# Substitutions in a minibinder against an Archaeoglobaceae hydrolase family protein

The target is a gamma-glutamyl-gamma-aminobutyrate hydrolase family protein from Archaeoglobaceae.

Target sequence: MIIAAIKNHPAEGLGYLEEIFSKEGVEFYYVEAYSNPKIADFDALVILGGPMGVYEAEKYPFLKWEMELVRKMYRDKPVFGICLGAQLIAAALGARVYPYIREVGWRKVRRIADVPLPEEIEVFQWHGDTFDLPENARLIYEGEEVRNQCFIVDKAFAMQFHIEMTFELIEKWVSREKTLSEDEKRKIIEESREKIKAHNELCKKFVEFFFTL

Starting binder sequence: GLEGFDFEALDDLDLDDEEEMSAYFKEQFEKYDVDDMDFMEILMYLNERRGLSSEQAQKIYEIYEQ

This is the structural model for those sequences.
Amino acid sequence: MIIAAIKNHPAEGLGYLEEIFSKEGVEFYYVEAYSNPKIADFDALVILGGPMGVYEAEKYPFLKWEMELVRKMYRDKPVFGICLGAQLIAAALGARVYPYIREVGWRKVRRIADVPLPEEIEVFQWHGDTFDLPENARLIYEGEEVRNQCFIVDKAFAMQFHIEMTFELIEKWVSREKTLSEDEKRKIIEESREKIKAHNELCKKFVEFFFTL
Amino acid sequence: GLEGFDFEALDDLDLDDEEEMSAYFKEQFEKYDVDDMDFMEILMYLNERRGLSSEQAQKIYEIYEQ
């Protein structure tokens, strides 16, 4: 199995997914969307996060290219979308994406579909945009403040939250974030020490589920 | 923010001279308090005007990340 991982910003790679893929003998390569992207043969697609909004596609034309790619392939090959990647999947399939409640840090989300994933989970959030569900989407997880957290349409599996985080990535993102107070930064880091191990085990379950599509 | 940033100066920057490139970007990133969106705007300008390899983009990002 070969995974093409679309990278929308140098700061946002596969994270913990890289460890999972390596341990399971899954090949992957990055496609840097911001650097004249070229995509080769692949069996599955991962679309990673980034600081852009989908509605900025005129300024960032590679977002249009990604949405077109999703439209061409999501029924035939699995697509795993994270944060911006989930929003791109939603938009590619006709749903609105728009600014909404900002979520930064750990949040609880609840499973509402009959799939082999845990019922209640804590996930790492870092976003300010949300999406409506595409037509024929099955909502898998809902949140308290931001309802649409994870959905499936055909072979596309999309989640607003950053399932791929490692503790080191969280530290880096928090340390560079200028809009957080020192107390907010400290709280996120302390929660992450407690929760990241379970979150990484959850990431494994999400990948196992993704491979069944 | 990039208010007042001289994008045209990027047209003449020697991207193959790592010392010149690093010194230039370190100064500019600090002067304009460049954030992730600002960084992407600079990167996209460079790529559109001059073409960037993945290696070049990564080197500029490493300067920014510091």

Every statement about binding is a prediction from a modelled interface; neither structures nor outcomes are measured.

## N47S

Under N47S, predicted affinity for the target holds steady. In the starting design, the first reference, N47 of binder helix 3 hydrogen-bonds to target N36. The shorter serine bonds to the backbone of target Y34 and N36. One polar arrangement appears to stand in for another, and the reference keeps N47.

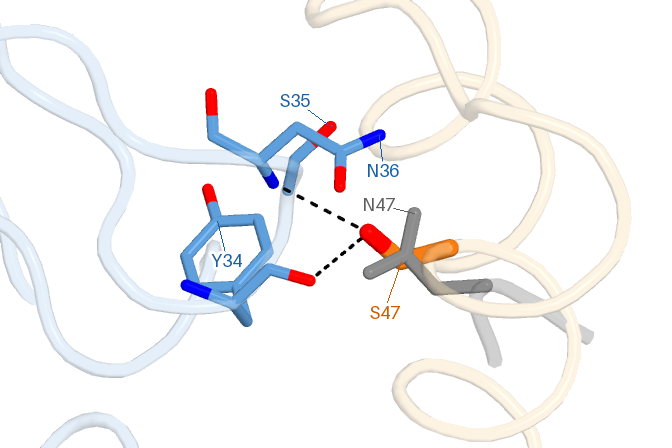
N47S beside target Y34, S35 and N36, with the old side chain gray, the new one orange and target residues blue. Only one of the repeated predictions is pictured each time, with dashes for its possible hydrogen bonds; the description keeps to bonds found in a majority of the models.

## Y61F

The predicted outcome of Y61F is a more stable complex. Y61, in binder helix 4, lies against target H9, P10 and A11. Phenylalanine keeps the last two contacts, and binder E65 gains a salt bridge to target R176. A ring without a hydroxyl may better suit the nonpolar proline and alanine. This candidate becomes the reference.

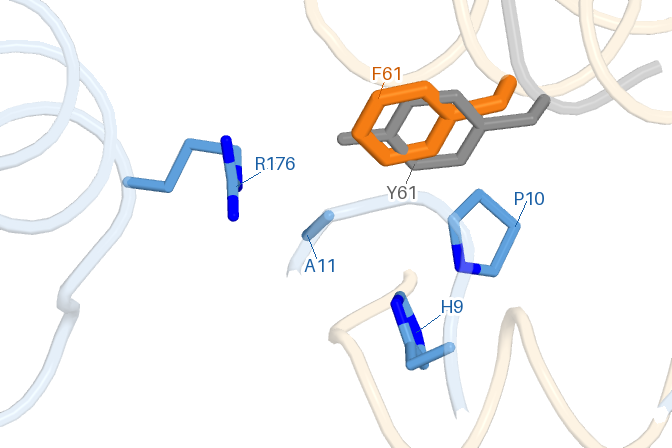
Y61F with target H9, P10, A11 and R176.

## L43M

Following L43M, the target is expected to be bound less well than by the reference. L43 in binder helix 3 rests on target P10 and Y34, whereas methionine finds no lasting contact. Binder M40 also leaves target Y60, and binder E65 loses its bridge to target R176. Branched leucine probably fits this surface better than a more flexible chain, and it stays.

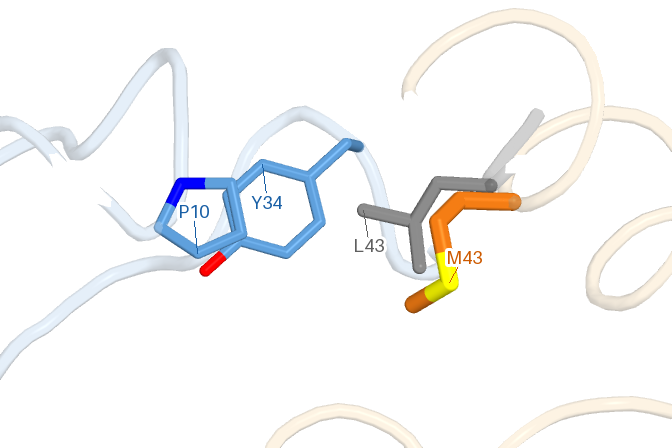
L43M with target P10 and Y34.

## M37K

Under M37K, computed affinity goes up. M37 in binder helix 3 touches target P51, M52 and Y60. Lysine retains only P51 among these but adds a salt bridge to target E56. Its hydrocarbon stem and charged tip seem to serve a site where nonpolar surface adjoins an acid. Although binder M44 loses contact with target Y34, K37 is carried forward.

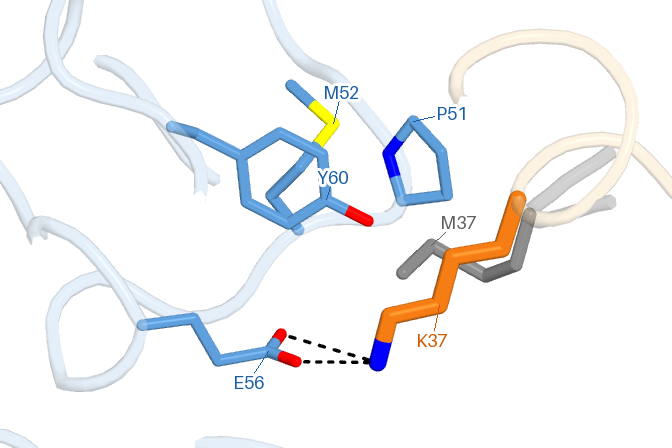
M37K with target P51, M52, E56 and Y60.

## A57F

A57F is predicted to destabilize the complex. A57 in binder helix 4 only grazes target Y34, while phenylalanine presses against both Y34 and S35. Elsewhere, binder V34, M40 and L43 lose contacts with target K178, Y60 and P10, respectively. The ring may gain its local contact by displacing the rest of the binder. The reference retains alanine.

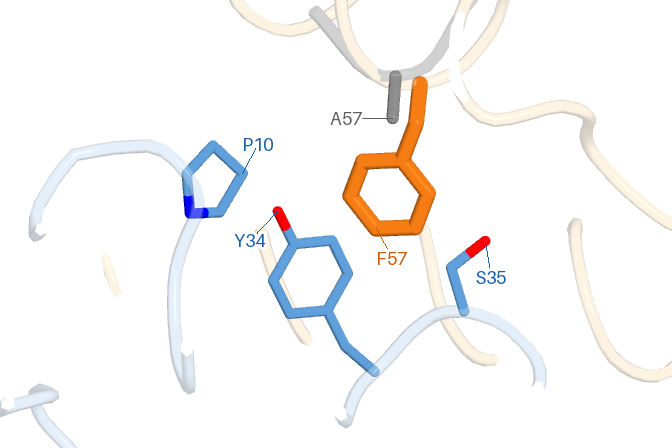
A57F with target P10, Y34 and S35.

## K37I

Following K37I, the candidate is predicted to bind more weakly than the reference. Isoleucine lies against target P51 and M52 but cannot reproduce the salt bridge to E56. Both nonpolar residues at this helix 3 position, methionine and isoleucine, fall short of lysine, which suggests that charge supplies the advantage. K37 stays.

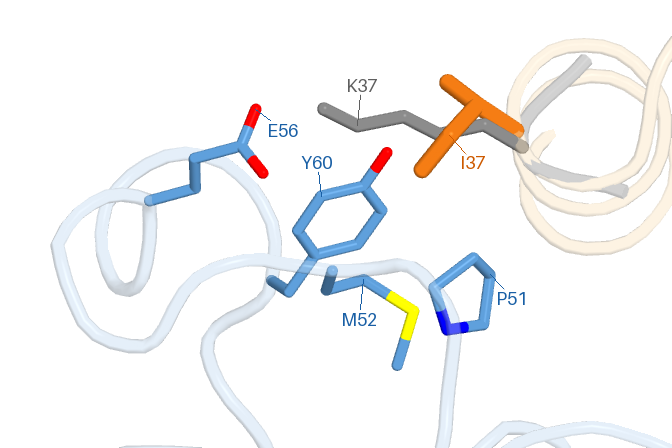
K37I with target P51, M52, E56 and Y60.

## D35Q

Under D35Q, predicted affinity drops sharply. D35, in the binder loop before helix 3, has only a glancing contact with target K178, and glutamine has no persistent partner. Binder D33 and V34 lose their backbone hydrogen bonds to K178, and D33 no longer packs against it. Aspartate may help shape the loop or attract the lysine, so a sparse contact need not mean a dispensable residue. D35 is kept.

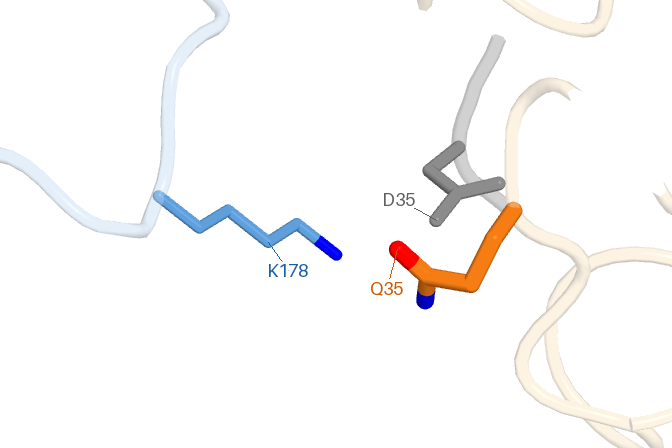
D35Q with target K178.

## N47T

The modelled outcome of N47T is a complex of about the same stability. Threonine exchanges the asparagine's hydrogen bonds to target N36 and the Y34 backbone for packing against S35. Binder L52 loses its backbone bond to target S35, and binder Y64 parts from target R176. As with serine, this helix 3 site appears tolerant. The reference is unchanged.

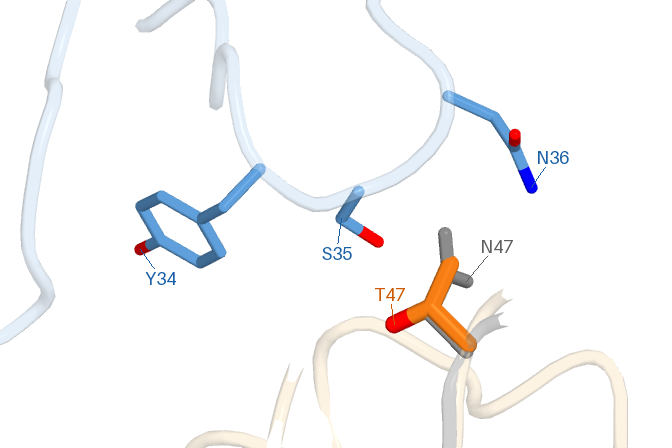
N47T with target Y34, S35 and N36.

## K37D+S53K

Following K37D+S53K, the target is expected to be bound far less well than by the reference. Binder D37 places a negative charge near target E56, where lysine forms a salt bridge. In the loop before helix 4, binder S53 brushes target S35, but K53 has no stable contact. Binder D33 and V34 also lose contacts with target K178. Repulsion is a plausible cause, consistent with the other residues at 37, though the two substitutions are not separated. Neither is kept.

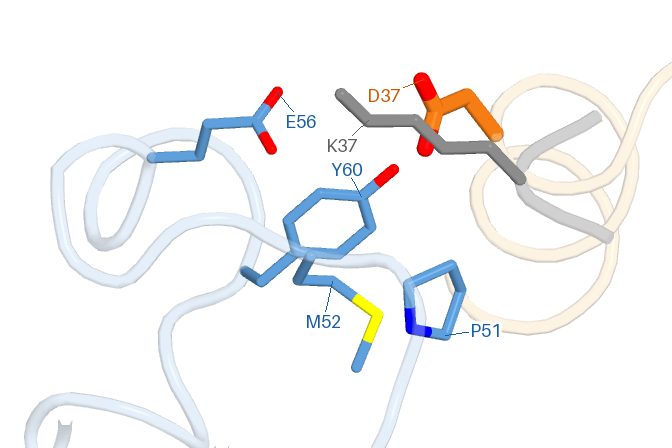
K37D with target P51, M52, E56 and Y60.

## M40A+S53T

Under M40A+S53T, modelled affinity rises. M40 in binder helix 3 packs against target H9, Y34 and Y60, while alanine only skims H9, M52 and Y60. Binder T53 gives up the serine's light contact with target S35. Binder A57 now settles against target Y34, and the backbone hydrogen bond of binder L52 moves from target S35 to N36. The binder may seat itself more favorably, but neither substitution can be credited alone. Both enter the reference.

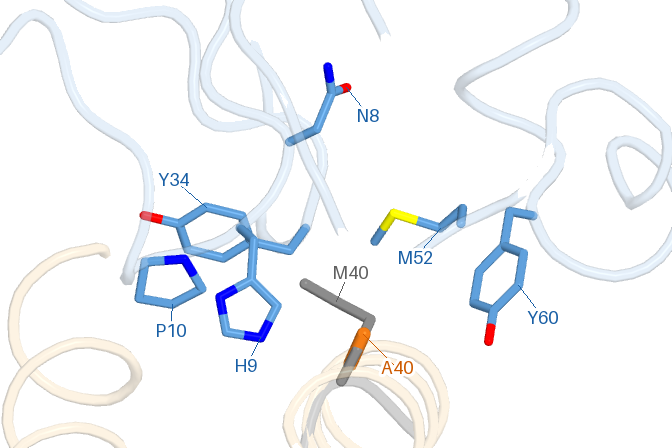
M40A with target N8, H9, P10, Y34, M52 and Y60.

## D36N+E65I

D36N+E65I is predicted to leave the stability of the complex essentially unchanged. In helix 3, binder N36 preserves the aspartate's contacts with target H9 and P51. In helix 4, binder I65 rests on target R176, whereas glutamate rests on K172. Both salt bridges to R176 disappear, perhaps offset by new hydrogen bonds to it from binder Y64.

This candidate also sheds the same binder D33 and V34 contacts with target K178 as D35Q does, so their loss alone may not explain that earlier decline. The reference keeps both acids.

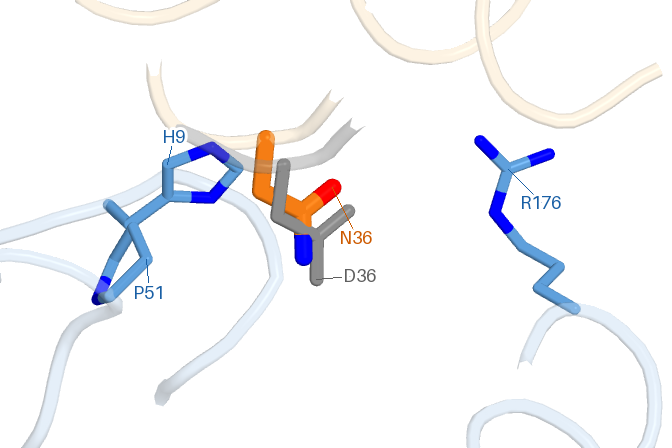
D36N with target H9, P51 and R176.

## M44A+S54A

Following M44A+S54A, the target is predicted to be held more tightly than by the reference. M44 in binder helix 3 touches target K59, Y60 and F62, and alanine keeps only Y60. In helix 4, binder A54 packs against target E32 in place of the serine's hydrogen bond. Target N36 gains a hydrogen bond from binder N47 and loses one from binder L52.

These contacts do not readily explain the gain. Alanine favors helices and has no flexible side chain to immobilize on binding, which could help at either position. The pair is carried forward.

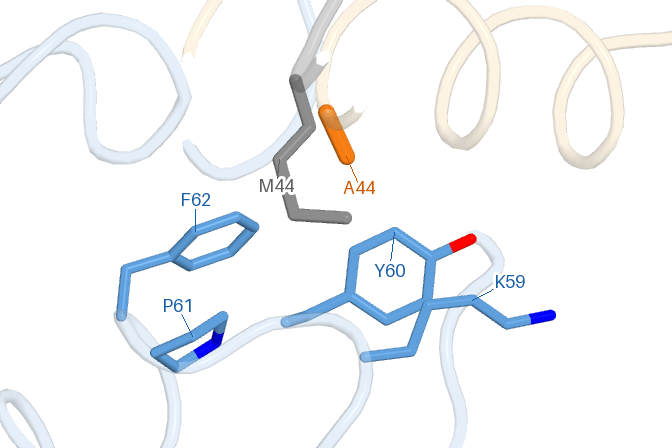
M44A with target K59, Y60, P61 and F62.

## D33N

Under D33N, computed affinity stays about level. This binder loop residue still lies against target K178, with a hydrogen bond replacing the salt bridge. A neutral acceptor appears sufficient for the lysine here. D33 remains in the reference.

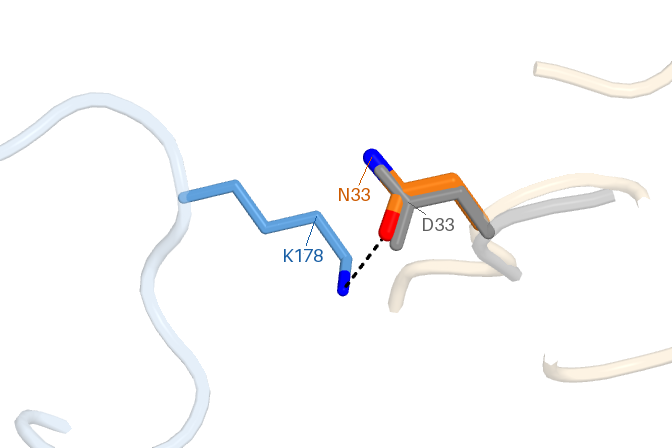
D33N with target K178.

## E41D

The expected outcome of E41D is a complex about as stable as before. In binder helix 3, aspartate maintains the glutamate's packing and salt bridge with target K59 and adds a hydrogen bond to target Y60. Either length of acid seems to serve, and the added bond brings no evident gain. E41 stays.

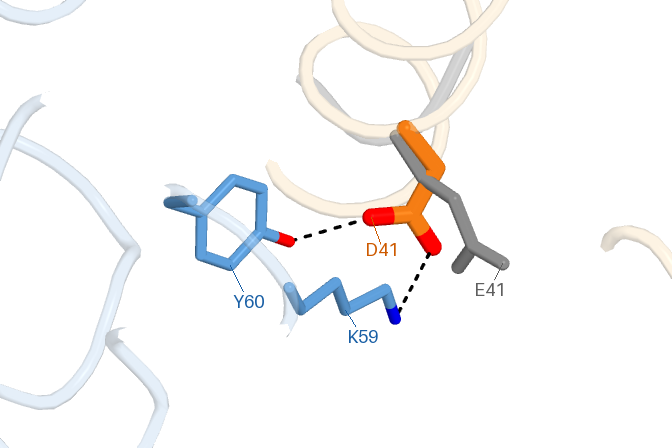
E41D with target K59 and Y60.

## D36Y+L43F

Following D36Y+L43F, predicted binding is far weaker than that of the reference. There, binder D36 engages target H9, P51 and R176, and binder L43 covers target P10 and Y34. The candidate cannot be placed reliably on the target, so its contacts are unknown. Two aromatic rings may overcrowd this face of helix 3, though either could be responsible. Neither is adopted.

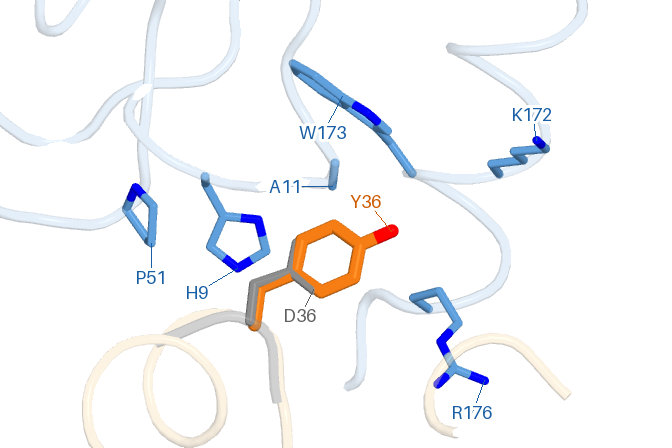
D36Y with target H9, A11, P51, K172, W173 and R176.

## E41V+L43V

Under E41V+L43V, modelled affinity falls steeply. Binder V41 touches target Y60 instead of pairing with K59, and binder V43 reaches target Y34 but no longer P10. Also in helix 3, binder F39 gains contact with target H9 while binder K37 leaves target P51. Loss of charge and shorter nonpolar reach may both contribute. The reference stands.

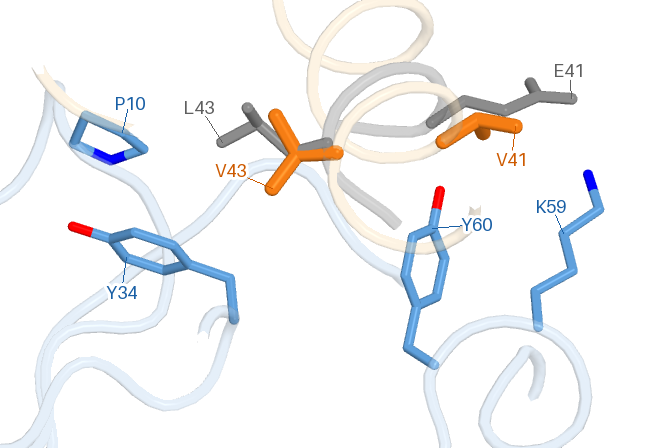
E41V+L43V with target P10, Y34, K59 and Y60.

## F39Y+E41K

F39Y+E41K is predicted to destabilize the complex severely. In helix 3 of the reference, F39 rests on target P10 and E41 pairs with target K59. No dependable binding geometry emerges for the candidate. Lysine could repel K59, and the tyrosine hydroxyl could be poorly accommodated near P10, but both ideas are conjecture. The pair is not retained.

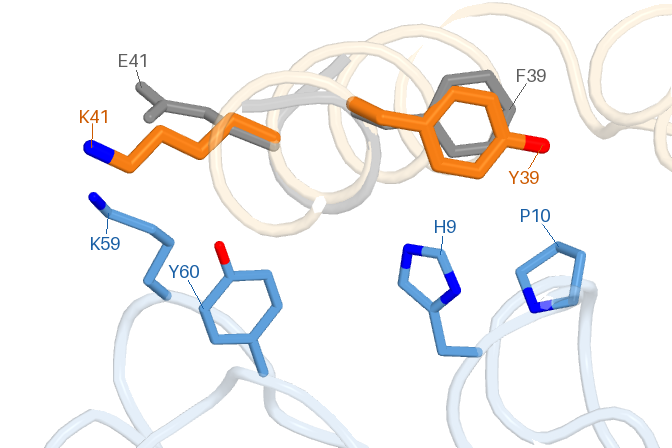
F39Y+E41K laid onto the pose of the reference, with target H9, P10, K59 and Y60.

## A40M+N47Q

Following A40M+N47Q, the target is expected to be bound about as well as by the reference. In helix 3, binder A40 touches only target Y60, while methionine also reaches H9, Y34, P51 and M52. Binder Q47 replaces the hydrogen bond to target N36 with bonds to the backbone of target A33 and S35, and packs against Y34 as well as S35. Among other shifts, binder E41 loses its salt bridge to target K59. Gains and losses may cancel, and the reference is kept.

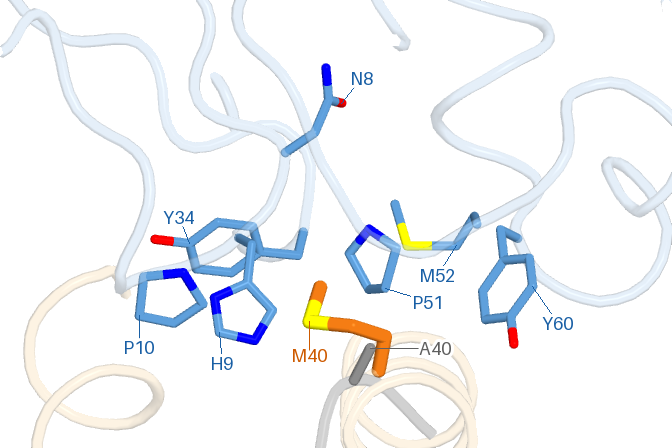
A40M with target N8, H9, P10, Y34, P51, M52 and Y60.

## M37K+M40A+M44A+S53T+S54A+Y61F

The last reference, carrying these six substitutions, is the best design overall. It is predicted to bind far better than the starting design, and its interface is modelled with confidence.

Final binder sequence: GLEGFDFEALDDLDLDDEEEMSAYFKEQFEKYDVDDKDFAEILAYLNERRGLTAEQAQKIFEIYEQ

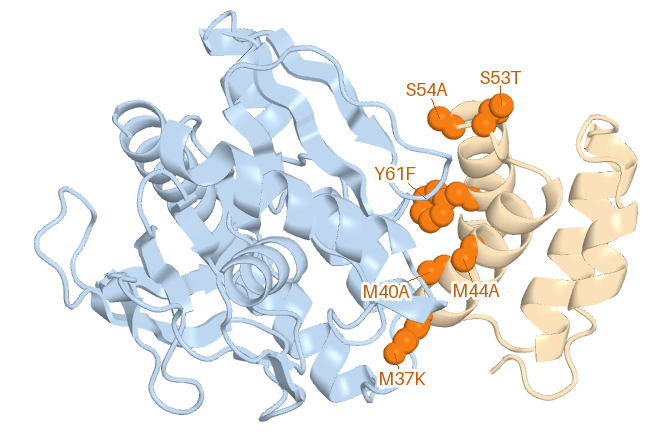
The final complex, with the target pale blue, the binder pale orange and side chains that differ from the start as orange spheres.

## What the target asks of a binder

The predictions favor a nonpolar patch on binder helices 3 and 4, in which F39, L43, A57 and F61 together cover target P10, A11 and Y34. Fit appears to matter more than bulk: leucine is preferred to methionine at 43, alanine to phenylalanine at 57, and phenylalanine to tyrosine at 61. Alanines at 40, 44 and 54 and threonine at 53 are favored only as members of pairs, and methionine can return to 40 alongside Q47.

Around this patch, the predictions favor complementary charges. The clearest case is lysine at binder 37, facing target E56. Either acid serves at binder 41, facing target K59, and aspartate is strongly preferred to glutamine at binder 35, near target K178. Other binder positions are more permissive: 33 accepts asparagine, 47 accepts several neutral polar residues, and the acids at 36 and 65 can give way together to asparagine and isoleucine.

The predictions argue against isoleucine at binder 37 and against the pairs that put an acid at 37, lysine at 41 with tyrosine at 39, valines at 41 and 43, or aromatic rings at 36 and 43.